Student: The target is a MarR family DNA-binding transcriptional regulator from Actinomycetes, with this sequence: MPDEPAWLTEQETEAWIALAKLVFKLPSALDAQLLRDNNLTLFDYFVLSILSMSPGRTRRLSELAAEVSSSLSRLSNVVKRLELRGLLRRQPDPENPRYTTAALTDAGWDLVVTAAPGHVTAVRRYVIDGLTPHQIEVLREVAYHVTRQVADAADPDTRPC

The starting minibinder is: LSFFFFSLLLASLLKFAKKKGGKLTKEDEEEMKEYMKKMYKYNGYKNEEYIEEAFEDFIKRVQ

Structure prediction before any mutation:
């Protein structure tokens, strides 16, 4: 008995399977939408979006990586690809040149502005328009709760006593 | 924290600016700034100076 997990009930299993399918299908659909409409992956769009809302449209790569929950190595590859497309530019941080920053170019800004309405339309089509107001509220509550539980478990300083 | 947050915030602020036809009064800008601050704080961002700087750069760009 001590070697067995607390197995899921039938109801818990059904909920978990539904959530797992959502976790795989929704990002794939949004990725396809952005690729089709704007030649961007979902990850590309998030990086550009963060820069667009940052002071000076600039962030250190290490800060960006933390923000998108990515390794610095993965982010650096994405940033290089986006820079080759002229959407952002890497440069040494003027305050501390050993750090690298990424700054959104005018072309990067224009692409993000062009992409935003279509992305919102996809979010409405895939998720929001098919739900009642009650379902939207429950979705917010459940997603917030689960996301917070995951973050708390990963950070030993925030674990409850 | 929530990396999806920025893409939707951007879309919301752009919609607001487009609805006003790019002729934003000082009152319009304050409404947009308060919305942006509210959304940042809801998503765990506490540094008011950072948020205001981000808004000032955004508003300059859309005008």
């Amino acid at each position: 008995m001590p070697d067995e997990p607390a197995w899921l009930t039938e109801q818990e299993t059904e909920a978990w399977i539904a959530l797992a399918k959502l976790v795989f299908k929704l990002p794939s659909a949004l990725d396809a939408q952005l690729l089709r409409d704007n030649n961007l992956t979902l990850f590309d769009y998030f990086v550009l979006s963060i820069l667009s809302m940052s002071p000076g449209r600039t962030r250190r790569l290490s800060e960006l990586a933390a923000e998108v929950s990515s390794s610095l190595s993965r982010l650096s590859n994405v940033v290089k690809r986006l820079e080759l497309r002229g959407l952002l530019r890497r440069q040494p941080d003027p305050e501390n040149p050993r750090y690298t920053t990424a700054a959104l170019t005018d072309a990067g800004w224009d692409l993000v502005v062009t992409a935003a309405p279509g992305h919102v339309t996809a979010v409405r089509r895939y998720v929001i328009d098919g739900l009642t107001p009650h379902q939207i509220e429950v979705l917010r509550e459940v997603a917030y709760h689960v996301t917070r539980q995951v973050a708390d478990a990963a950070d030993p300083d925030t674990r409850p006593c | 924290l929530s990396f999806f947050f920025f893409s939707l915030l951007l879309a919301s602020l752009l919609k607001f600016a487009k609805k006003k036809g790019g002729k934003l009064t000082k009152e319009d800008e304050e409404e947009m700034k308060e919305y942006m601050k509210k959304m940042y704080k809801y998503n765990g961002y506490k540094n008011e100076e950072y948020i205001e700087e981000a808004f000032e750069d955004f508003i300059k760009r859309v005008q």

All structures and binding outcomes here are computed predictions, not measurements.

True or false: mutating the binder's Tyr50 to Asp and Val62 to Leu would cost it some predicted binding.

Tutor: True, predicted binding falls. Tyr50 rests on target Pro55 and hydrogen bonds to target Arg59, while Val62 only grazes target Trp109. The mutant cannot be placed reliably, so blaming the lost ring is only an inference. The starting sequence remains our working design.

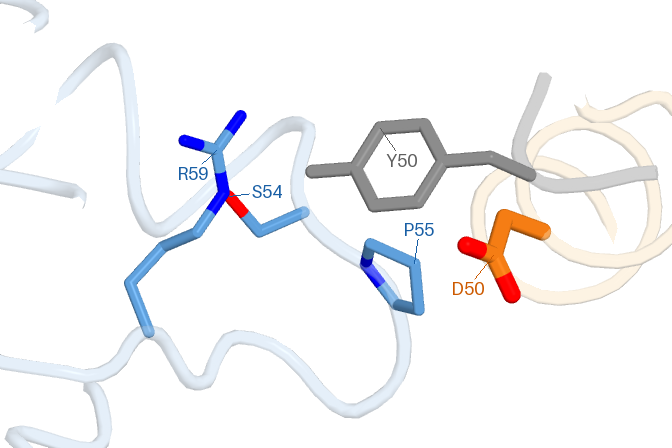
Binder Tyr50 to Asp beside target Ser54, Pro55 and Arg59, with the old side chain gray, the new one orange and target residues blue. Dashes in these pictures mark polar contacts in a single prediction; a bond that most other predictions lack is treated as absent in the text.

Student: Following Phe3 to Gly and Phe4 to Ala, how does the binder compare?

Tutor: It is predicted to bind better and becomes the working design. Gly3 gives up packing against target Phe46 and Val68, while Ala4 keeps target Phe46 but loses Leu42. Binder Ser2 gains a backbone-to-backbone hydrogen bond with target Glu67 and packs there in place of binder Phe6. Removing bulk may let the helix tip settle closer.

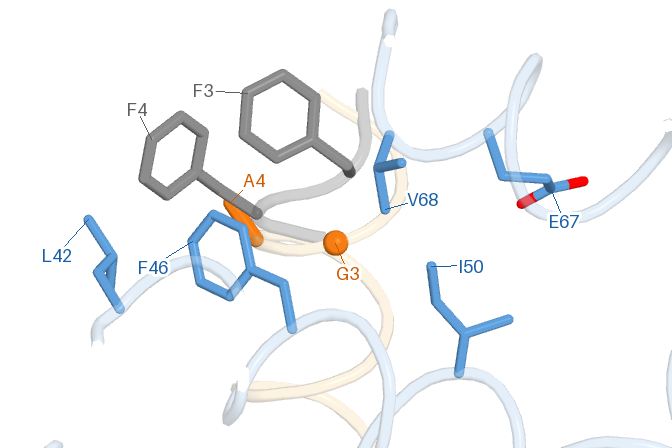
Binder Phe3 to Gly and Phe4 to Ala near target Leu42, Phe46, Glu67 and Val68.

Student: Does Ala4 to Gly with Tyr40 to Asp raise, lower or preserve binding?

Tutor: It sharply lowers predicted binding. Ala4 sits against target Phe46, and Tyr40 brushes target Met53. No dependable pose emerges, though glycine may loosen the helix, and aspartate may suit the oily methionine poorly.

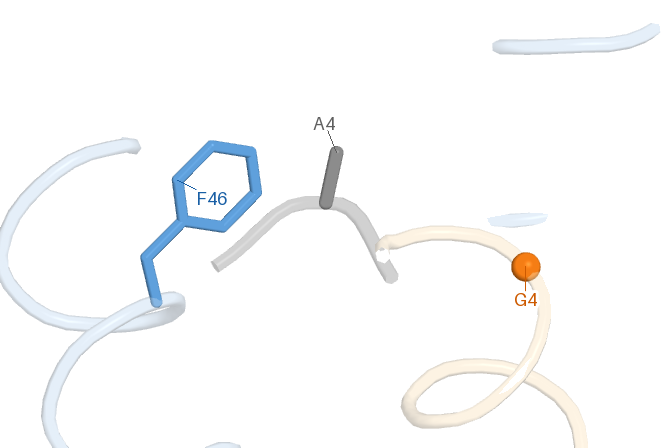
Binder Ala4 to Gly beside target Phe46, overlaid on the working design's pose.

Student: Would Tyr45 to Phe, Ala54 to His and Arg61 to Asp cost binding?

Tutor: Yes, the predicted loss is large. In the working design, Tyr45 skims target Glu67, Ala54 meets target Pro55, and Arg61 lies on target Trp109 while forming a salt bridge with target Asp106. The new contacts are uncertain, but Asp61 could turn that attraction into repulsion.

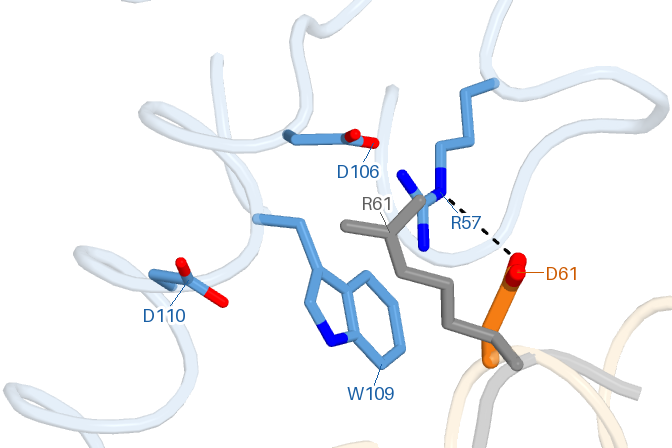
Binder Arg61 to Asp among target Arg57, Asp106, Trp109 and Asp110.

Student: How does Ser2 to Ile with Asp57 to Tyr compare?

Tutor: Its modelled binding is worse. Ile2 still touches target Glu67 but lacks serine's hydrogen bonds to it. Tyr57 lies against target Pro55 and Gly56 without aspartate's bond to the Gly56 backbone. Binder Leu1 gains target Val68 and binder Arg61 pairs with target Asp110, apparently too little compensation.

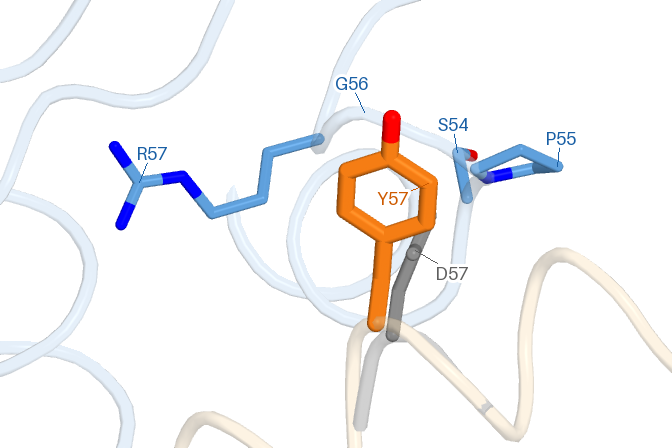
Binder Asp57 to Tyr beside target Ser54, Pro55, Gly56 and Arg57.

Student: Which way does binding go with Tyr45 to His and Phe58 to Lys?

Tutor: Steeply down, in the prediction. Tyr45 hardly reaches target Glu67, but Phe58 nestles against target Met53 and Trp109. Putting a charge between those nonpolar side chains is plausibly costly, although the mutant has no trustworthy pose to confirm it.

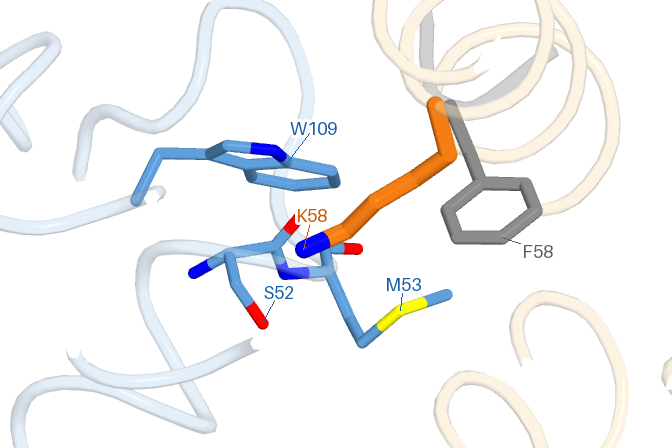
Binder Phe58 to Lys near target Ser52, Met53 and Trp109, overlaid on the working design's pose.

Student: True or false: Ala4 to Ile with Leu10 to Tyr would weaken binding.

Tutor: True, predicted binding is far weaker. Ala4 fits against target Phe46, and Leu10 against target Met53 and Val112. Both replacements are larger and might crowd the helix away, but the mutant's placement is unresolved.

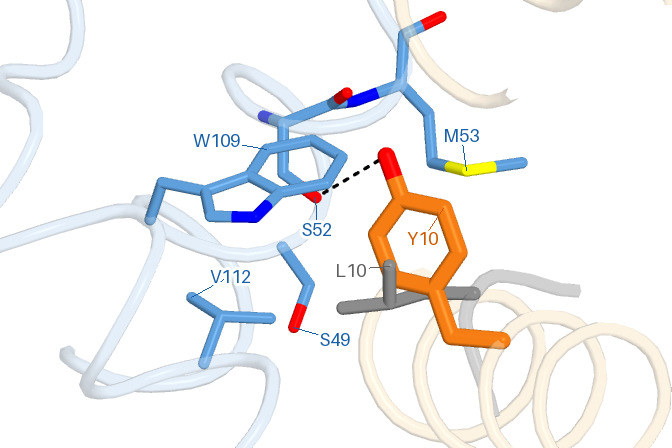
Binder Leu10 to Tyr among target Ser49, Met53, Trp109 and Val112.

Student: After Phe6 to His, Ser7 to Met and Tyr50 to Ala, how does the binder fare?

Tutor: It is expected to bind worse. His6 keeps phenylalanine's contacts with target Ser49, Ile50 and Met53, and Met7 reaches target His119 as well as target Tyr45. However, Ala50 loses the bond to target Arg59 and scarcely meets target Pro55, while binder Ser2 loses its backbone bond to target Glu67. Either loss could matter.

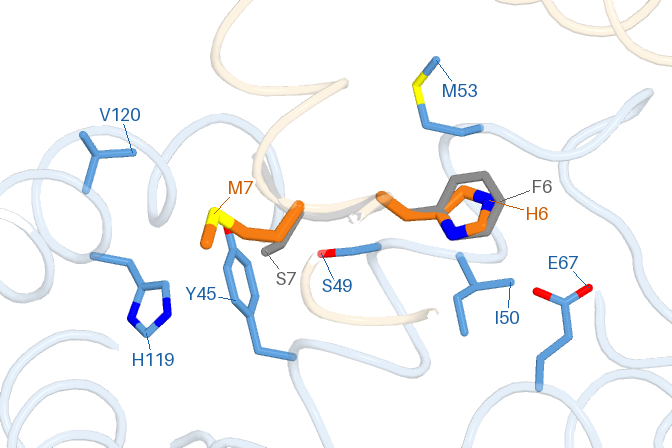
Binder Phe6 to His and Ser7 to Met near target Tyr45, Ser49, Ile50, Met53 and His119.

Student: Does Phe6 to Leu with Leu9 to Glu raise, lower or preserve binding?

Tutor: It lowers computed binding. Leu6 holds target Met53 but lets go of Ser49 and Ile50, and Glu9 abandons leucine's contact with that methionine. Binder Phe5 picks up target Phe46, but binder Ser2 loses its packing and backbone bond with target Glu67. Thinner nonpolar coverage is a likely cause.

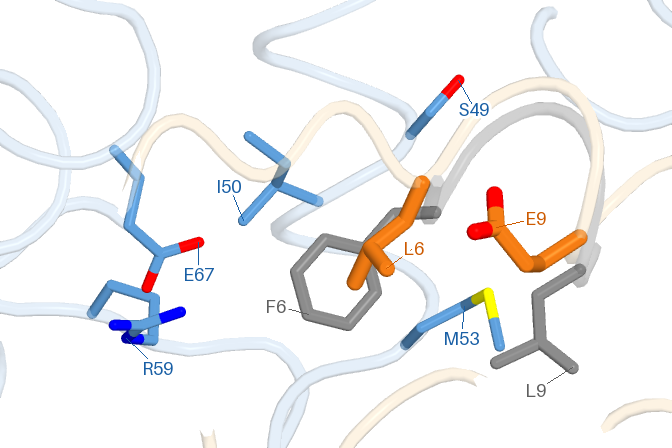
Binder Phe6 to Leu and Leu9 to Glu near target Ser49, Ile50, Met53 and Glu67.

Student: Would Ser7 to Gln, Tyr42 to Trp and Arg61 to His sacrifice binding?

Tutor: Yes, a loss is predicted. Gln7 adds contact with target Phe46 and a hydrogen bond to target His119. But Trp42 loses tyrosine's bond to target Arg140, and His61, though still on target Trp109 and now bonded to target Arg57, gives up the salt bridge with target Asp106. These losses seem to outweigh the gains.

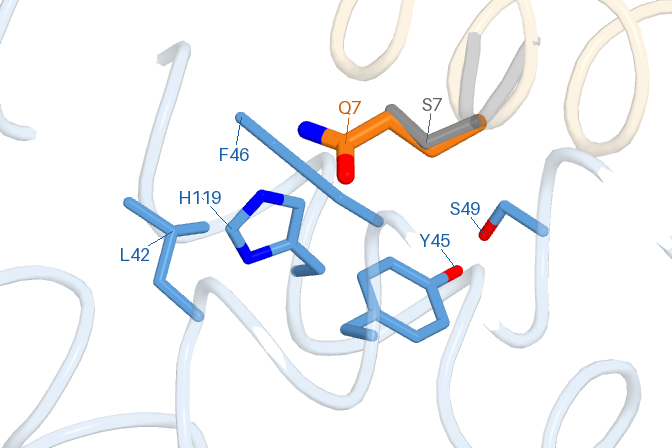
Binder Ser7 to Gln beside target Tyr45, Phe46 and His119.

Student: How does Tyr50 to Ser with Val62 to Phe compare with the working design?

Tutor: It binds worse in the model. Ser50 loses the bond to target Arg59 and most contact with target Pro55, while Phe62 lacks even valine's light touch on target Trp109. Every small replacement at binder position 50 so far accompanies a decline, suggesting that the ring matters.

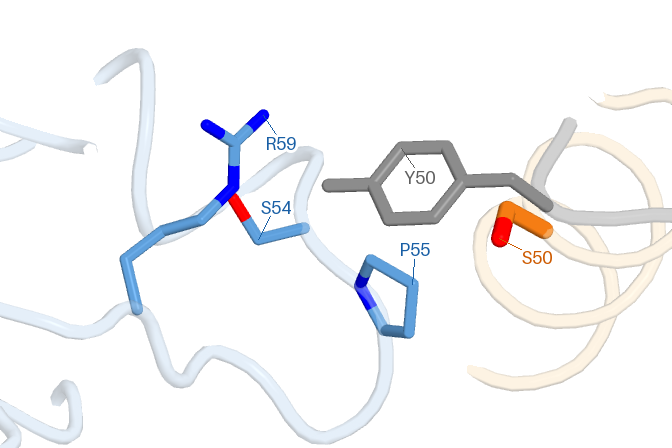
Binder Tyr50 to Ser beside target Ser54, Pro55 and Arg59.

Student: What do Leu1 to Ser, Ser2 to Asn and Tyr50 to Trp do to binding?

Tutor: They raise predicted binding, and all three enter the working design. Ser1 meets target Val68, and Asn2 preserves the hydrogen bonds to target Glu67. Trp50 trades tyrosine's hydrogen bond for packing across target Ser54, Pro55 and Arg59, and binder Ala54 also gains target Ser54. A broad ring plausibly suits this surface, though its contribution is not isolated.

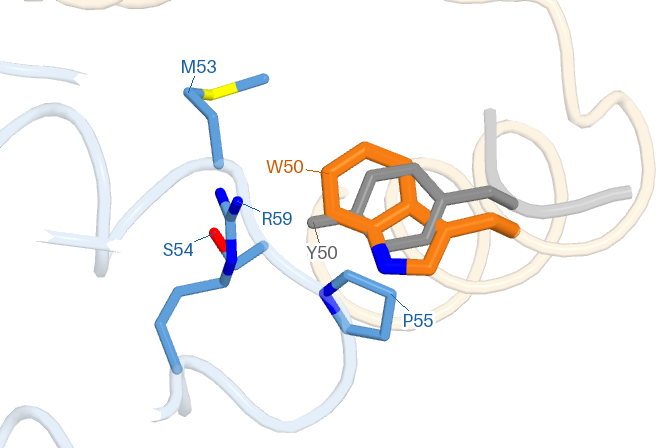
Binder Tyr50 to Trp beside target Met53, Ser54, Pro55 and Arg59.

Student: True or false: Ala4 to Gly with Met36 to Ile would cost binding.

Tutor: True, modelled binding drops. Without the methyl group, Gly4 only grazes target Phe46. Binder residues 36 and 58 both lose target Met53, although binder Leu13 gains it and binder Tyr42 bonds to target Arg140. Poorer packing at either nonpolar site could be responsible.

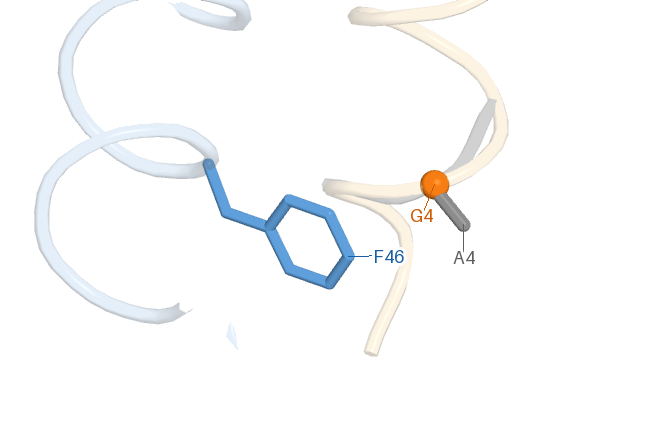
Binder Ala4 to Gly beside target Phe46.

Student: Following Tyr45 to Trp and Asp57 to Asn, where does the binder stand?

Tutor: Far below the working design in predicted binding. Tyr45 now packs against and hydrogen bonds to target Glu67, and Trp45 does neither. Asn57 merely skims the target loop, losing the bond to its Gly56 backbone. Despite the similar shape, asparagine may be a poorer acceptor here than charged aspartate.

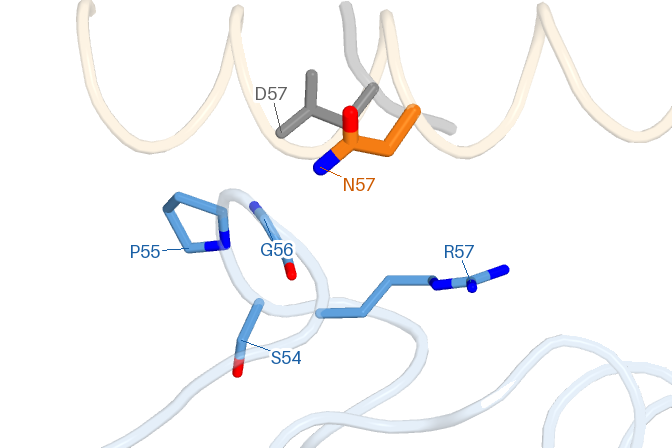
Binder Asp57 to Asn beside target Ser54, Pro55, Gly56 and Arg57.

Student: Does Ser1 to Asp with Gly3 to Ala raise, lower or preserve binding?

Tutor: It greatly lowers expected binding. Residue 1 shifts from target Val68 to a hydrogen bond with target Ser69, and Ala3 presses on target Phe46 and Val68. Meanwhile, binder Asn2 loses packing and a hydrogen bond with target Glu67. The added methyl may displace the helix tip, or the new acid may repel that glutamate.

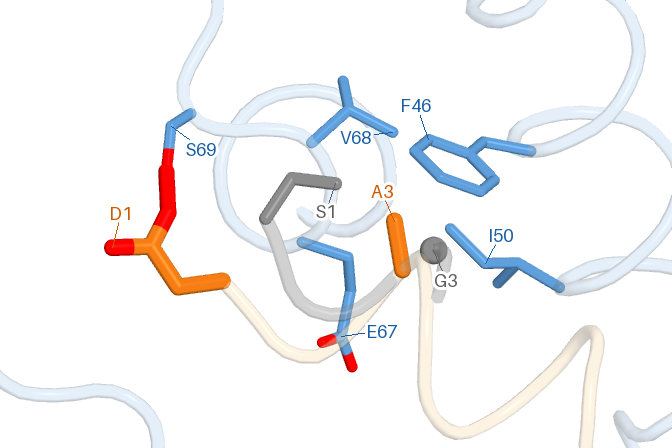
Binder Ser1 to Asp and Gly3 to Ala near target Phe46, Glu67, Val68 and Ser69.

Student: Would Phe6 to Tyr with Tyr45 to Phe cost binding?

Tutor: No, predicted binding is about the same, and the working design stays. Phe45 loses contact with target Glu67, but Tyr6 hydrogen bonds to that glutamate while keeping target Ser49, Ile50 and Met53. One hydroxyl may stand in for the other.

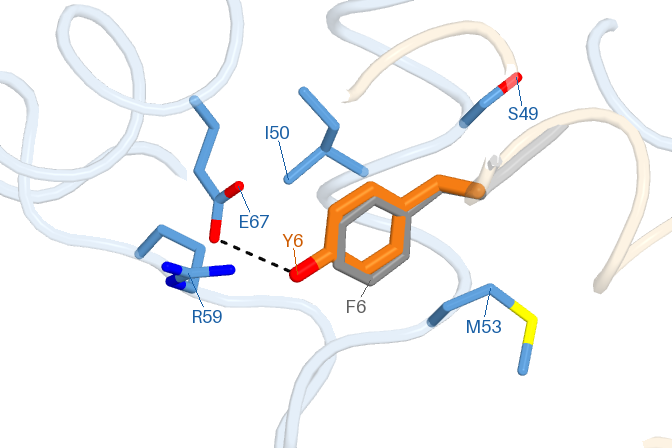
Binder Phe6 to Tyr among target Ser49, Ile50, Met53 and Glu67.

Student: How does Leu8 to Met with Glu53 to Gln compare?

Tutor: It is predicted to bind better and becomes the working design. Met8 settles on target Val120, which leucine hardly reaches, and Gln53 keeps target Pro55 while shedding a charge. Binder Phe6 also gains target Glu67, and binder Leu13 gains target Met53. Methionine's reach may help, but either mutation could be responsible.

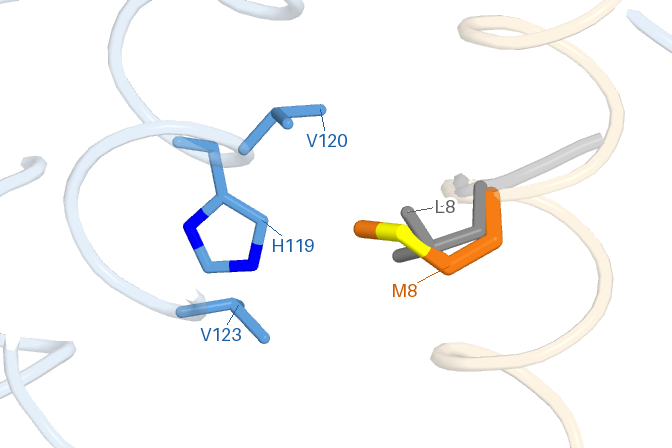
Binder Leu8 to Met beside target His119, Val120 and Val123.

Student: Which way do Ala54 to Val and Asp57 to His move binding?

Tutor: Down, by the prediction. Val54 adds target Met53 to its contacts, but His57 loses the hydrogen bonds to target Gly56 and Arg57. Binder Phe58 leaves target Met53 and binder Val62 leaves target Trp109, suggesting that their helix sits less snugly.

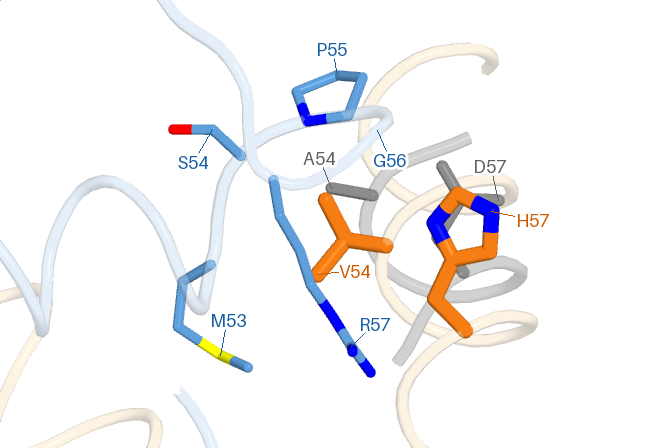
Binder Ala54 to Val and Asp57 to His along target Met53 through Arg57.

Student: True or false: Tyr40 to Leu with Arg61 to Phe would reduce binding.

Tutor: True, and the computed drop is large. Tyr40 hydrogen bonds to the backbone of target Met53, and Arg61 forms salt bridges with target Asp106 and Asp110. Neither new side chain can do that, which may explain the result, though no reliable pose is available.

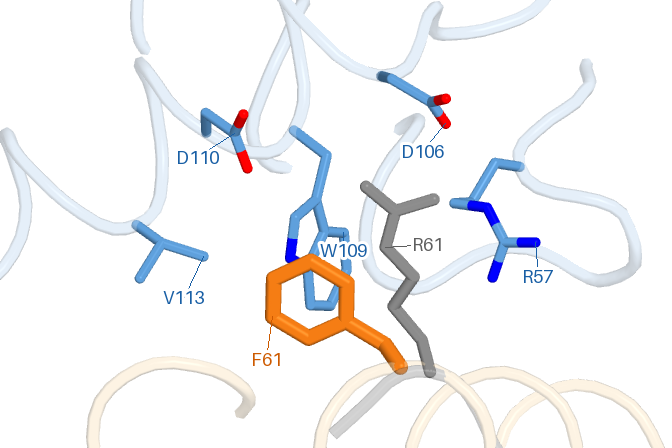
Binder Arg61 to Phe near target Asp106, Trp109 and Asp110, overlaid on the working design's pose.

Student: Which design is best overall?

Tutor: The working design, which has a confidently modelled interface and far better predicted binding than the start. It carries Leu1 to Ser, Ser2 to Asn, Phe3 to Gly, Phe4 to Ala, Leu8 to Met, Tyr50 to Trp and Glu53 to Gln: SNGAFFSMLLASLLKFAKKKGGKLTKEDEEEMKEYMKKMYKYNGYKNEEWIEQAFEDFIKRVQ

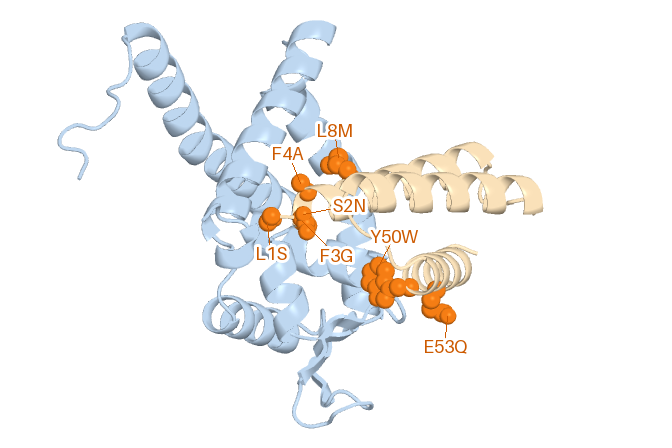
The final complex, with the target pale blue, the binder pale orange and side chains that differ from the start as orange spheres.

Student: What does this target want from a binder?

Tutor: Since the mutations come in groups, single-position preferences are inferences. The predictions favor a nonpolar core around target Met53, supplied by binder Phe6, Leu9, Leu10, Leu13 and Phe58, with binder Met8 reaching target Val120. At the binder's first helix they favor small Gly3 and Ala4 near target Phe46. Target Glu67 takes hydrogen bonds from binder Asn2 and a binder tyrosine at position 45 or 6.

Along the binder's third helix, they favor a broad aromatic at 50 over target Pro55, aspartate at 57 for the target's Gly56 backbone, and arginine at 61 for target Asp106, Trp109 and Asp110. On the binder, they argue against charges in the core, extra bulk at 3, 4 or 10, glycine at 4, small residues at 50, and replacing Asp57 or Arg61.